Nanobody variants against a Bacillaceae GNAT family acetyltransferase

The site on this GNAT family acetyltransferase from Bacillaceae poses a mixed chemical problem. Its helices place leucine and isoleucine among glutamines and lysines, while the neighboring loops present charged side chains and backbone amides. A binder has to cover the nonpolar atoms while making up for the hydrogen bonds that polar groups lose when water is displaced.

Target sequence: MSYVIKKEVPSFEQFAALHEASGLHKSKKGNYTKEQLFEAAANSWFRVGIYDNEQLIAFGRMISDGIYQALICDVMVDPSYQNKGLGKQIIQELLTKCQESGIESIQLFAAKGKHHFYKKLGFQEREEDAPGMSLVM

Starting nanobody (VHH) sequence: QLQLVESGGGLVQAGGSLRLSCTASGSAFAMGWFRQGPGKEREFVAVILIALEVTQYVDSVKGRFTISRDNAKNTLYLQMNSLKSEDTAVYYCAAKKNSRQREFEYWGKGTRVTVSS

Predicted structure:
Amino acid sequence: MSYVIKKEVPSFEQFAALHEASGLHKSKKGNYTKEQLFEAAANSWFRVGIYDNEQLIAFGRMISDGIYQALICDVMVDPSYQNKGLGKQIIQELLTKCQESGIESIQLFAAKGKHHFYKKLGFQEREEDAPGMSLVM
Amino acid sequence: QLQLVESGGGLVQAGGSLRLSCTASGSAFAMGWFRQGPGKEREFVAVILIALEVTQYVDSVKGRFTISRDNAKNTLYLQMNSLKSEDTAVYYCAAKKNSRQREFEYWGKGTRVTVSS
């Protein structure tokens, strides 16, 4: 079975189906509608999707200044397509875009249970005395 | 503590090809090639992020040079095609063990490439 990688914005229906299947909204408290989440994805600096025919089965996006920093967001893989290297492929495409654009500082916040996935790809936690900081409004 | 051993340098005519090799004694986050031409500062040539297999090249070598890796032999390659006189340099293999730092920490002794007219 061959999958297709596309860098265009998916349809709302494709995005919403993957977002629902991945369970991402359940772990983040649902303060935003699927339409708002899609708008955020559509307005991202860069995104990439992997498709099985017309079905979006993996996705990732970046927020960036286009110059030196990028934040990877919404890395999602359809649970039915796990363990096929799709997450790695998403990250590869995102990092290729960063290299083409001269962006050298790439950050992300690993979802619960995903720490090892990113460490195997070469990401490292920040140093103990320079942690990431967060605040919920 | 990471050792890098280069080979494959030599004399080649313009338009020719050459393949450089670099064997590493251990694992790395990134490995790459740098070069220093006569009277010039050392410059970046190519890098590969080992686990991600993502590559980057300096503009002057894009389409002519290819960085690759044999994971089983822990060996990095630089295939250099369509060589030009300005490619004449000492080529250095370099490695970075982790992603926290910008600078490459480990360096080979270099291998000389001379491109003649």
């Amino acid at each position: 079975m061959s999958y297709v990688i596309k860098k265009e914005v998916p349809s709302f229906e494709q995005f919403a189906a993957l977002h629902e299947a991945s369970g991402l909204h359940k772990s983040k408290k649902g303060n935003y509608t699927k339409e708002q989440l899609f708008e955020a994805a559509a307005n991202s600096w860069f995104r990439v999707g992997i498709y099985d025919n017309e079905q979006l089965i993996a996705f990732g996006r970046m927020i960036s200044d286009g110059i030196y920093q990028a934040l990877i967001c919404d890395v999602m893989v359809d649970p039915s397509y796990q363990n096929k290297g799709l997450g790695k492929q998403i990250i590869q495409e995102l990092l290729t875009k960063c290299q083409e654009s001269g962006i050298e500082s790439i950050q992300l916040f690993a979802a619960k249970g995903k720490h090892h996935f990113y460490k195997k790809l070469g990401f490292q936690e920040r140093e103990e005395d320079a942690p990431g900081m967060s605040l919920v409004m | 503590q990471l050792q890098l051993v280069e080979s494959g340098g030599g004399l080649v005519q313009a338009g020719g090809s050459l393949r450089l090799s670099c064997t590493a004694s251990g694992s790395a986050f990134a490995m790459g090639w740098f070069r220093q031409g006569p009277g010039k500062e050392r410059e970046f040539v190519a890098v590969i992020l080992i686990a991600l297999e993502v590559t980057q090249y300096v503009d002057s070598v894009k389409g002519r040079f290819t960085i690759s890796r044999d994971n089983a032999k822990n060996t990095l390659y630089l295939q250099m095609n369509s060589l030009k006189s300005e490619d004449t340099a000492v080529y250095y293999c370099a490695a970075k063990k982790n992603s926290r730092q910008r600078e490459f920490e480990y360096w080979g002794k270099g291998t000389r490439v001379t491109v003649s007219s």

All structures and binding effects described here are computed predictions, not laboratory measurements. Numbering runs sequentially along each chain and follows no antibody scheme. Each variant is made from the incumbent, the best design so far. Residues belong to the binder unless labeled as the target's.

Variant 1. Once L52R is introduced, the nanobody is predicted to become a far weaker binder. In the starting design, L52 in CDR2 rests against target I91, L95 and L121 and has a backbone hydrogen bond with target Q92. With arginine, no reliable binding pose emerges, so its contacts cannot be described. The likely cause is the cost of pushing a charged group into a hydrophobic patch. The starting design remains the incumbent.

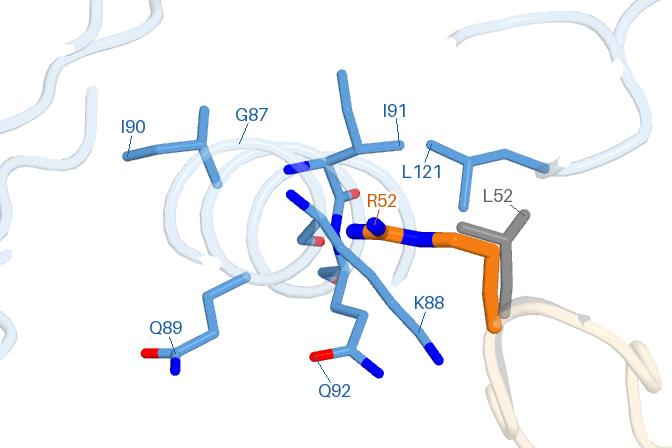
L52R is laid onto the earlier pose near target K88, I91, Q92 and L121, with the old side chain gray, the new one orange and target residues blue. Here and below, any dashes link polar atoms that lie close in one sampled model; a bond that most other predictions lack is treated as absent in the text.

Variant 2. R100G probably makes no real difference to predicted binding. R100 in CDR3 lies against target Q124 and hydrogen bonds to the backbone of target E125. Glycine has only a backbone hydrogen bond with target Q124, while S99 gains a hydrogen bond to that same residue. These bonds may offset the missing side chain. The edit is not kept.

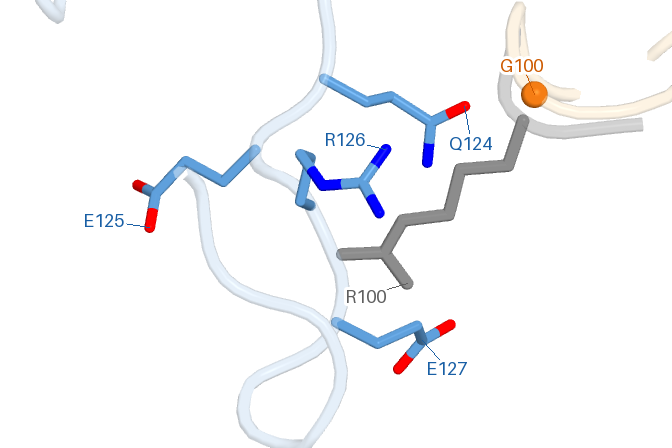
R100G is shown beside target Q124, E125, R126 and E127.

Variant 3. Status of V54L: predicted affinity improved over the incumbent. V54 in CDR2 contacts target Q92 and Q99, whereas leucine contacts target Q92 and L95. The longer side chain thus trades a polar neighbor for a hydrophobic one, which plausibly outweighs the loss of contact between L52 and target I91. V54L is carried forward.

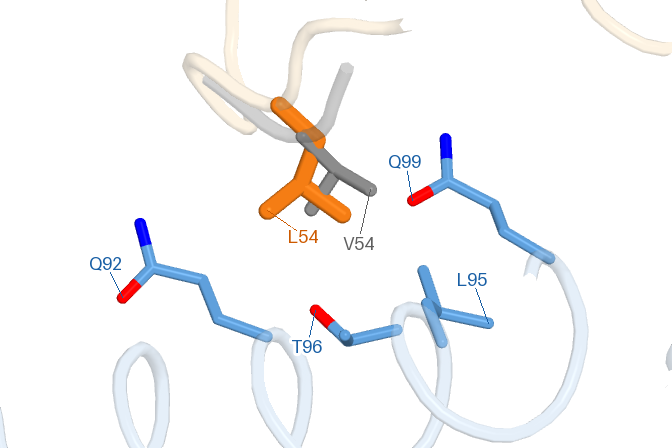
V54L is shown with target Q92, L95, T96 and Q99.

Variant 4. In the model, S99N appears to compromise binding. Like serine, asparagine at this CDR3 position hydrogen bonds to the backbone of target G122, and it also makes packing contact and a backbone hydrogen bond with target Q124. Nearby, R100 exchanges packing against target E127 for a salt bridge, and N98 loses its packing against target Q124. The larger residue may unsettle the loop, but these mixed changes give no clear explanation. S99 stays.

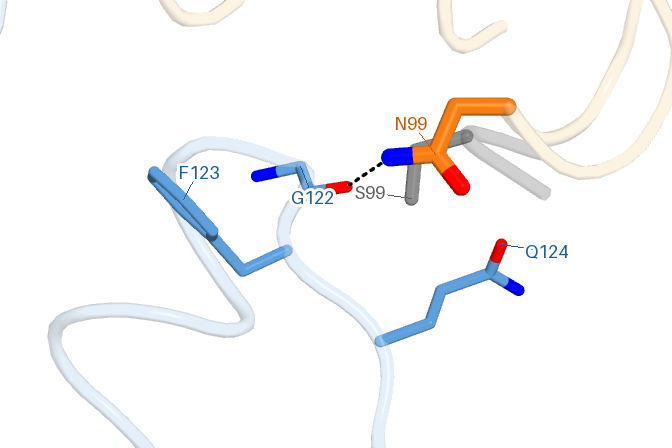
S99N is shown next to target G122, F123 and Q124.

Variant 5. With Q56L, the binder likely ranks far below the incumbent in predicted affinity. Q56, just past CDR2, only grazes target Q99, yet the leucine variant cannot be placed on the target with confidence. So slight a contact does not account for so large an effect. The edit is dropped.

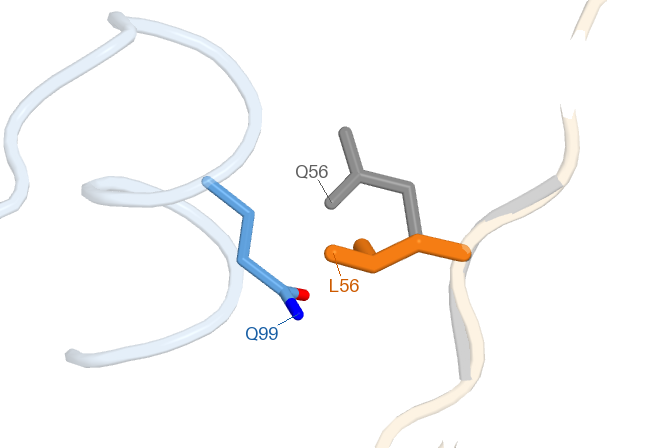
Q56L is overlaid on the earlier pose beside target Q99.

Variant 6. Once L49Y is introduced, the nanobody is predicted to become a tighter binder. Position 49 sits at the start of CDR2, and both leucine and tyrosine merely brush target Q99. The aromatic ring might help support the loop, though the contacts themselves do not explain the gain. The incumbent now carries L49Y and V54L.

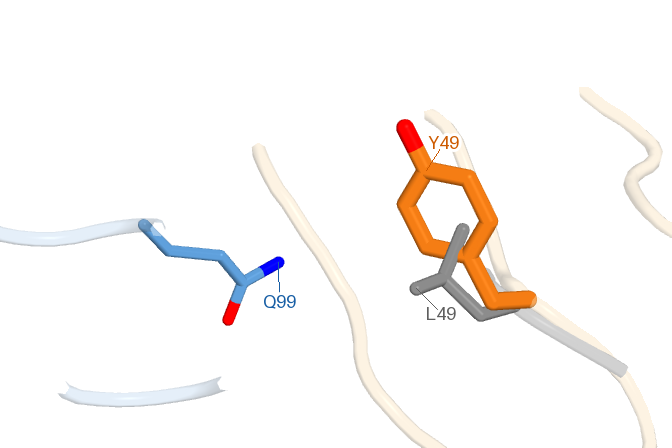
L49Y is shown with target Q99.

Variant 7. E53Y and R100N together probably impair binding, by a large computed margin. E53 in CDR2 forms a salt bridge with target K88, which tyrosine replaces with packing alone. In the incumbent, R100 hydrogen bonds to target Q124 and the backbone of target E125, lies against target Q124 and E127, and pairs with the latter's charge. Asparagine keeps only the packing against target Q124. Losing polar interactions in two loops could explain the drop, but neither edit can be blamed individually. Both are discarded.

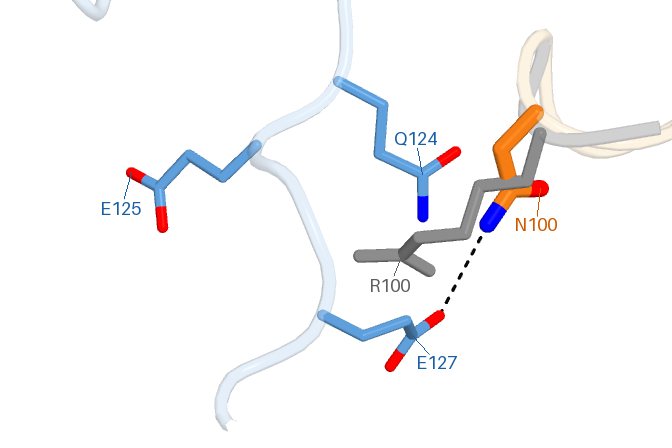
R100N is shown with target Q124, E125 and E127.

Variant 8. Status of Y49T: predicted affinity diminished versus the incumbent. Tyrosine's light touch on target Q99 disappears, and threonine finds no lasting partner. L52 also loses its packing against target L95, as does N98 against target Q124, although K97 and S99 gain hydrogen bonds with target Q124. This fits an indirect role for tyrosine in positioning CDR2. Y49 stays.

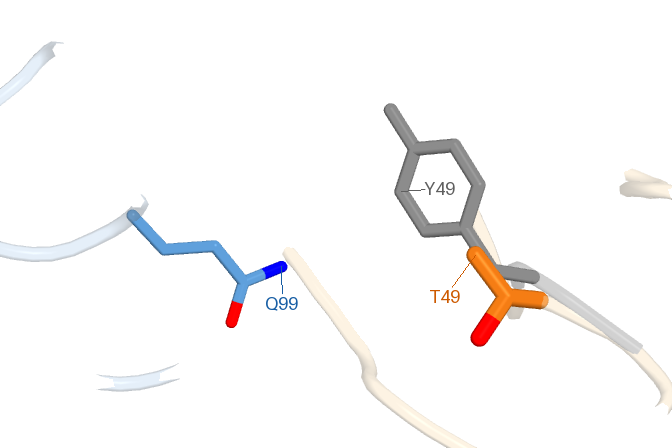
Y49T is shown near target Q99.

Variant 9. In the model, A28S with R100Q appears to boost binding. Position 28 in CDR1 makes no persistent target contact as either residue. Q100 gives up arginine's salt bridge with target E127, but still lies against target Q124 and hydrogen bonds to the backbones of both target Q124 and E125. K97 gains a backbone hydrogen bond with target Q124 as N98 loses its packing there. A better match to the target loop's backbone is a plausible reason, although a contribution from S28 cannot be excluded. Both edits join the incumbent.

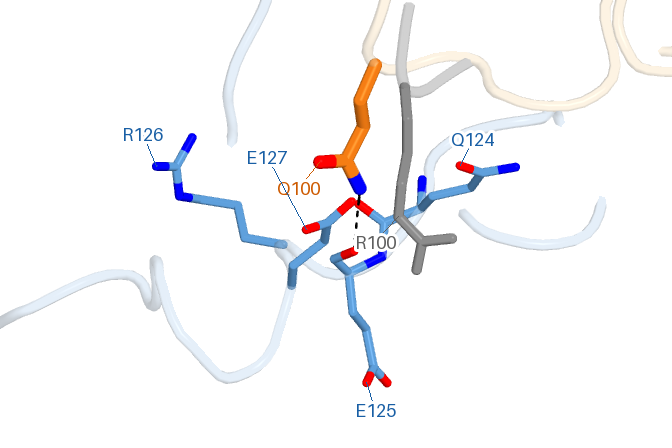
R100Q is shown alongside target Q124, E125, R126 and E127.

Variant 10. With Y49L and R102S, the binder is expected to rank far below the incumbent. R102 in CDR3 forms a salt bridge with target E104, and Y49 grazes target Q99, while neither replacement holds a target contact. Backbone hydrogen bonds from T55 to target Q99 and from K97 to target Q124 also go, with Q56 and N98 packing against those residues instead. Variant 6 already favors tyrosine over leucine, and the lost charge pair may add to that cost, but its share is not isolated. Neither edit is kept.

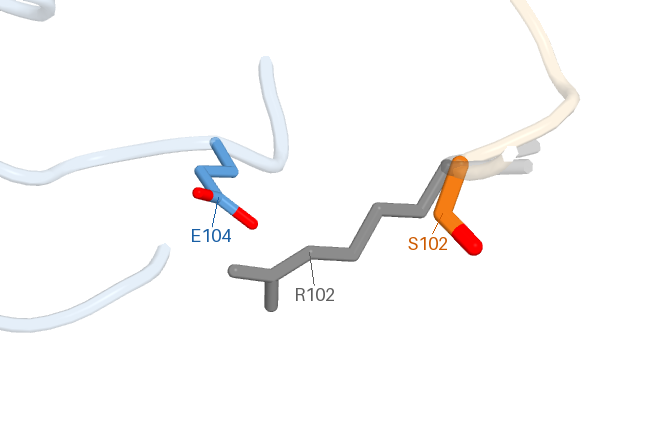
R102S is shown with target E104.

Variant 11. Once Y49I is introduced, the modelled nanobody becomes a weaker binder. Isoleucine loses the marginal contact with target Q99, and T55 loses its backbone hydrogen bond there. L52 shifts from target L95 to target I91, and S99 gains packing against target Q124. Hydrophobicity alone seems unable to replace whatever support tyrosine provides. The incumbent is unchanged.

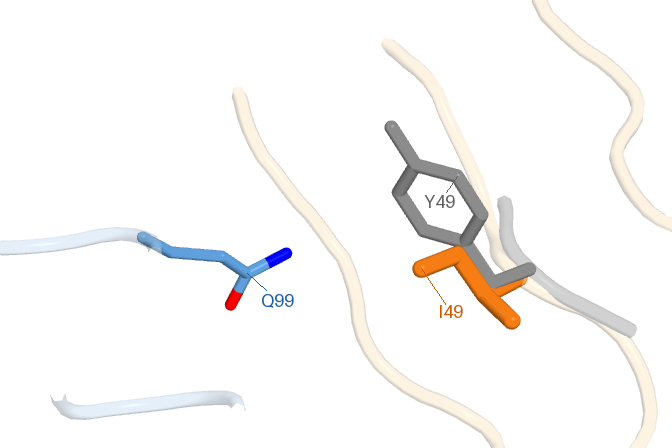
Y49I is shown beside target Q99.

Variant 12. A51V and N98L together probably impair predicted binding severely. In CDR2, V51 retains alanine's backbone hydrogen bond with target K88 and its contact with target L121. In CDR3, L98 rests against target Q124, which asparagine scarcely reaches. S99 and Q100 gain hydrogen bonds with target Q124, but T55 and K97 lose their backbone bonds to the target. Added bulk or lost polarity may shift the loops, though the two edits cannot be separated. Both are dropped.

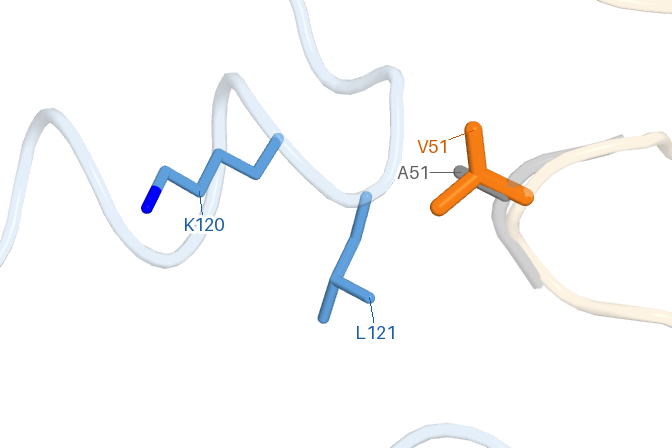
A51V is shown with target K120 and L121.

Variant 13. Status of L52M: computed affinity diminished versus the incumbent. Methionine keeps leucine's contacts with target L95 and L121 and the backbone hydrogen bond with target Q92, and it adds packing against target I91 and Q92. Meanwhile L54 moves from target Q92 to target Q99. Touching more residues need not mean fitting better, and the flexible methionine may cost more to hold in place than branched leucine. L52 stays.

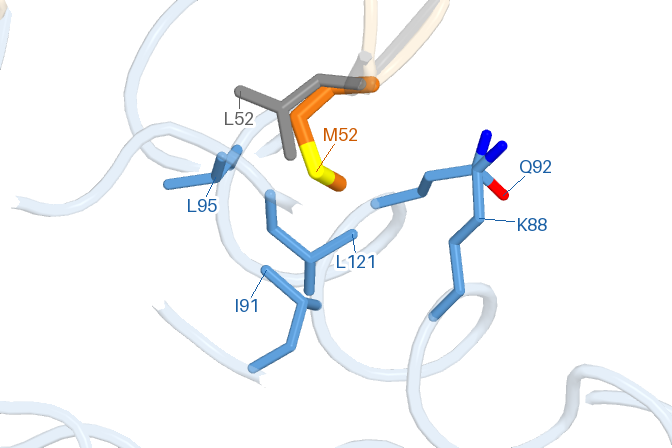
L52M is shown among target K88, I91, Q92, L95 and L121.

Variant 14. In the model, Y49Q appears to compromise binding greatly. Glutamine skims target L95 where tyrosine skims target Q99, and L52 again exchanges target L95 for target I91. Threonine, isoleucine and glutamine at position 49 all cost L52 its contact with target L95, which suggests a shared indirect effect. That does not explain why glutamine fares worst of the three. Y49 is retained.

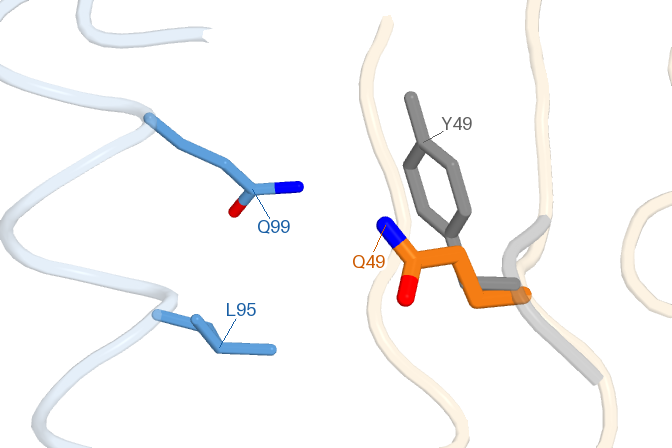
Y49Q is shown near target L95 and Q99.

Variant 15. With T55V, the binder likely ranks alongside the incumbent in predicted affinity. T55, at the end of CDR2, has a backbone hydrogen bond with target Q99, whereas the similarly shaped valine makes only glancing contact. Neither that bond nor the threonine hydroxyl seems essential, which cautions against blaming the bond's loss for earlier declines. The incumbent keeps T55.

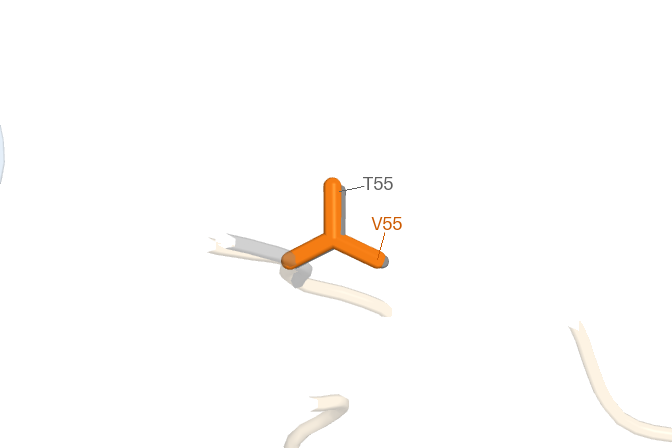
T55V is shown with no target residue close enough to be drawn.

Variant 16. Once Q101S is introduced, the nanobody is expected to become a weaker binder. Neither residue at this CDR3 position maintains contact with the target. However, K97 loses its backbone hydrogen bond with target Q124, and N98 packs there instead. Glutamine may therefore help shape the loop without binding the target itself. The edit is not kept.

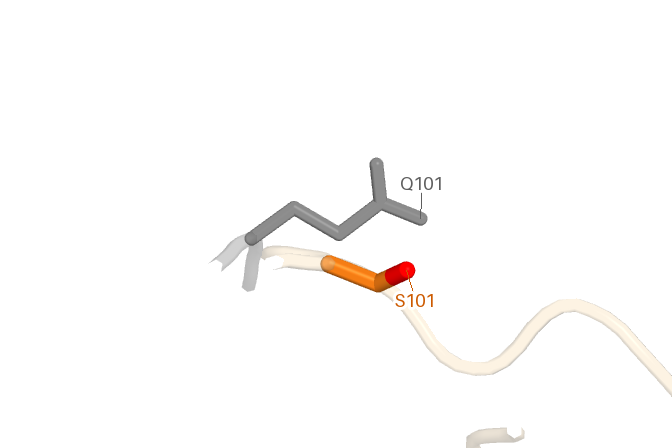
Q101S is shown without target residues, as none is near enough to draw.

The best design overall is variant 9, which carries A28S, L49Y, V54L and R100Q. Its predicted binding ranks far above that of the starting design, and its interface is modelled with confidence.

Final sequence: QLQLVESGGGLVQAGGSLRLSCTASGSSFAMGWFRQGPGKEREFVAVIYIALELTQYVDSVKGRFTISRDNAKNTLYLQMNSLKSEDTAVYYCAAKKNSQQREFEYWGKGTRVTVSS

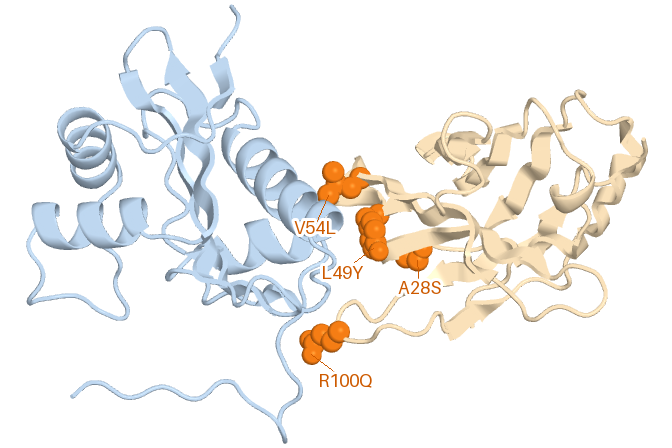
The whole final complex is shown with the target pale blue, the binder pale orange and the side chains that differ from the start as orange spheres.

Against the target's helices, the predictions favor a hydrophobic CDR2, with leucine at 52 covering target L95 and L121 and leucine at 54 reaching target Q92 and L95. Beside them, A51 contacts target L121 and acidic E53 pairs with target K88. Basic R102 in CDR3 makes a second charge pair, with target E104. Keeping these last three residues looks prudent, although each is changed only in a double edit.

Along the target loop from G122 to E125, the predictions favor hydrogen bonds involving the backbone, made by K97, a small serine at 99 and glutamine at 100, with F29 resting against target G122. The advantage of Q100 is seen only together with S28. Tyrosine at 49 and glutamine at 56 and 101 are also preferred despite little or no direct contact, while glycine at 100 and valine at 55 are tolerated without gain in the designs where they are tried.

The predictions argue against arginine or methionine at 52, asparagine at 99, and the nonaromatic replacements tried at 49. They also warn against treating a residue as free to change simply because it hardly meets the target.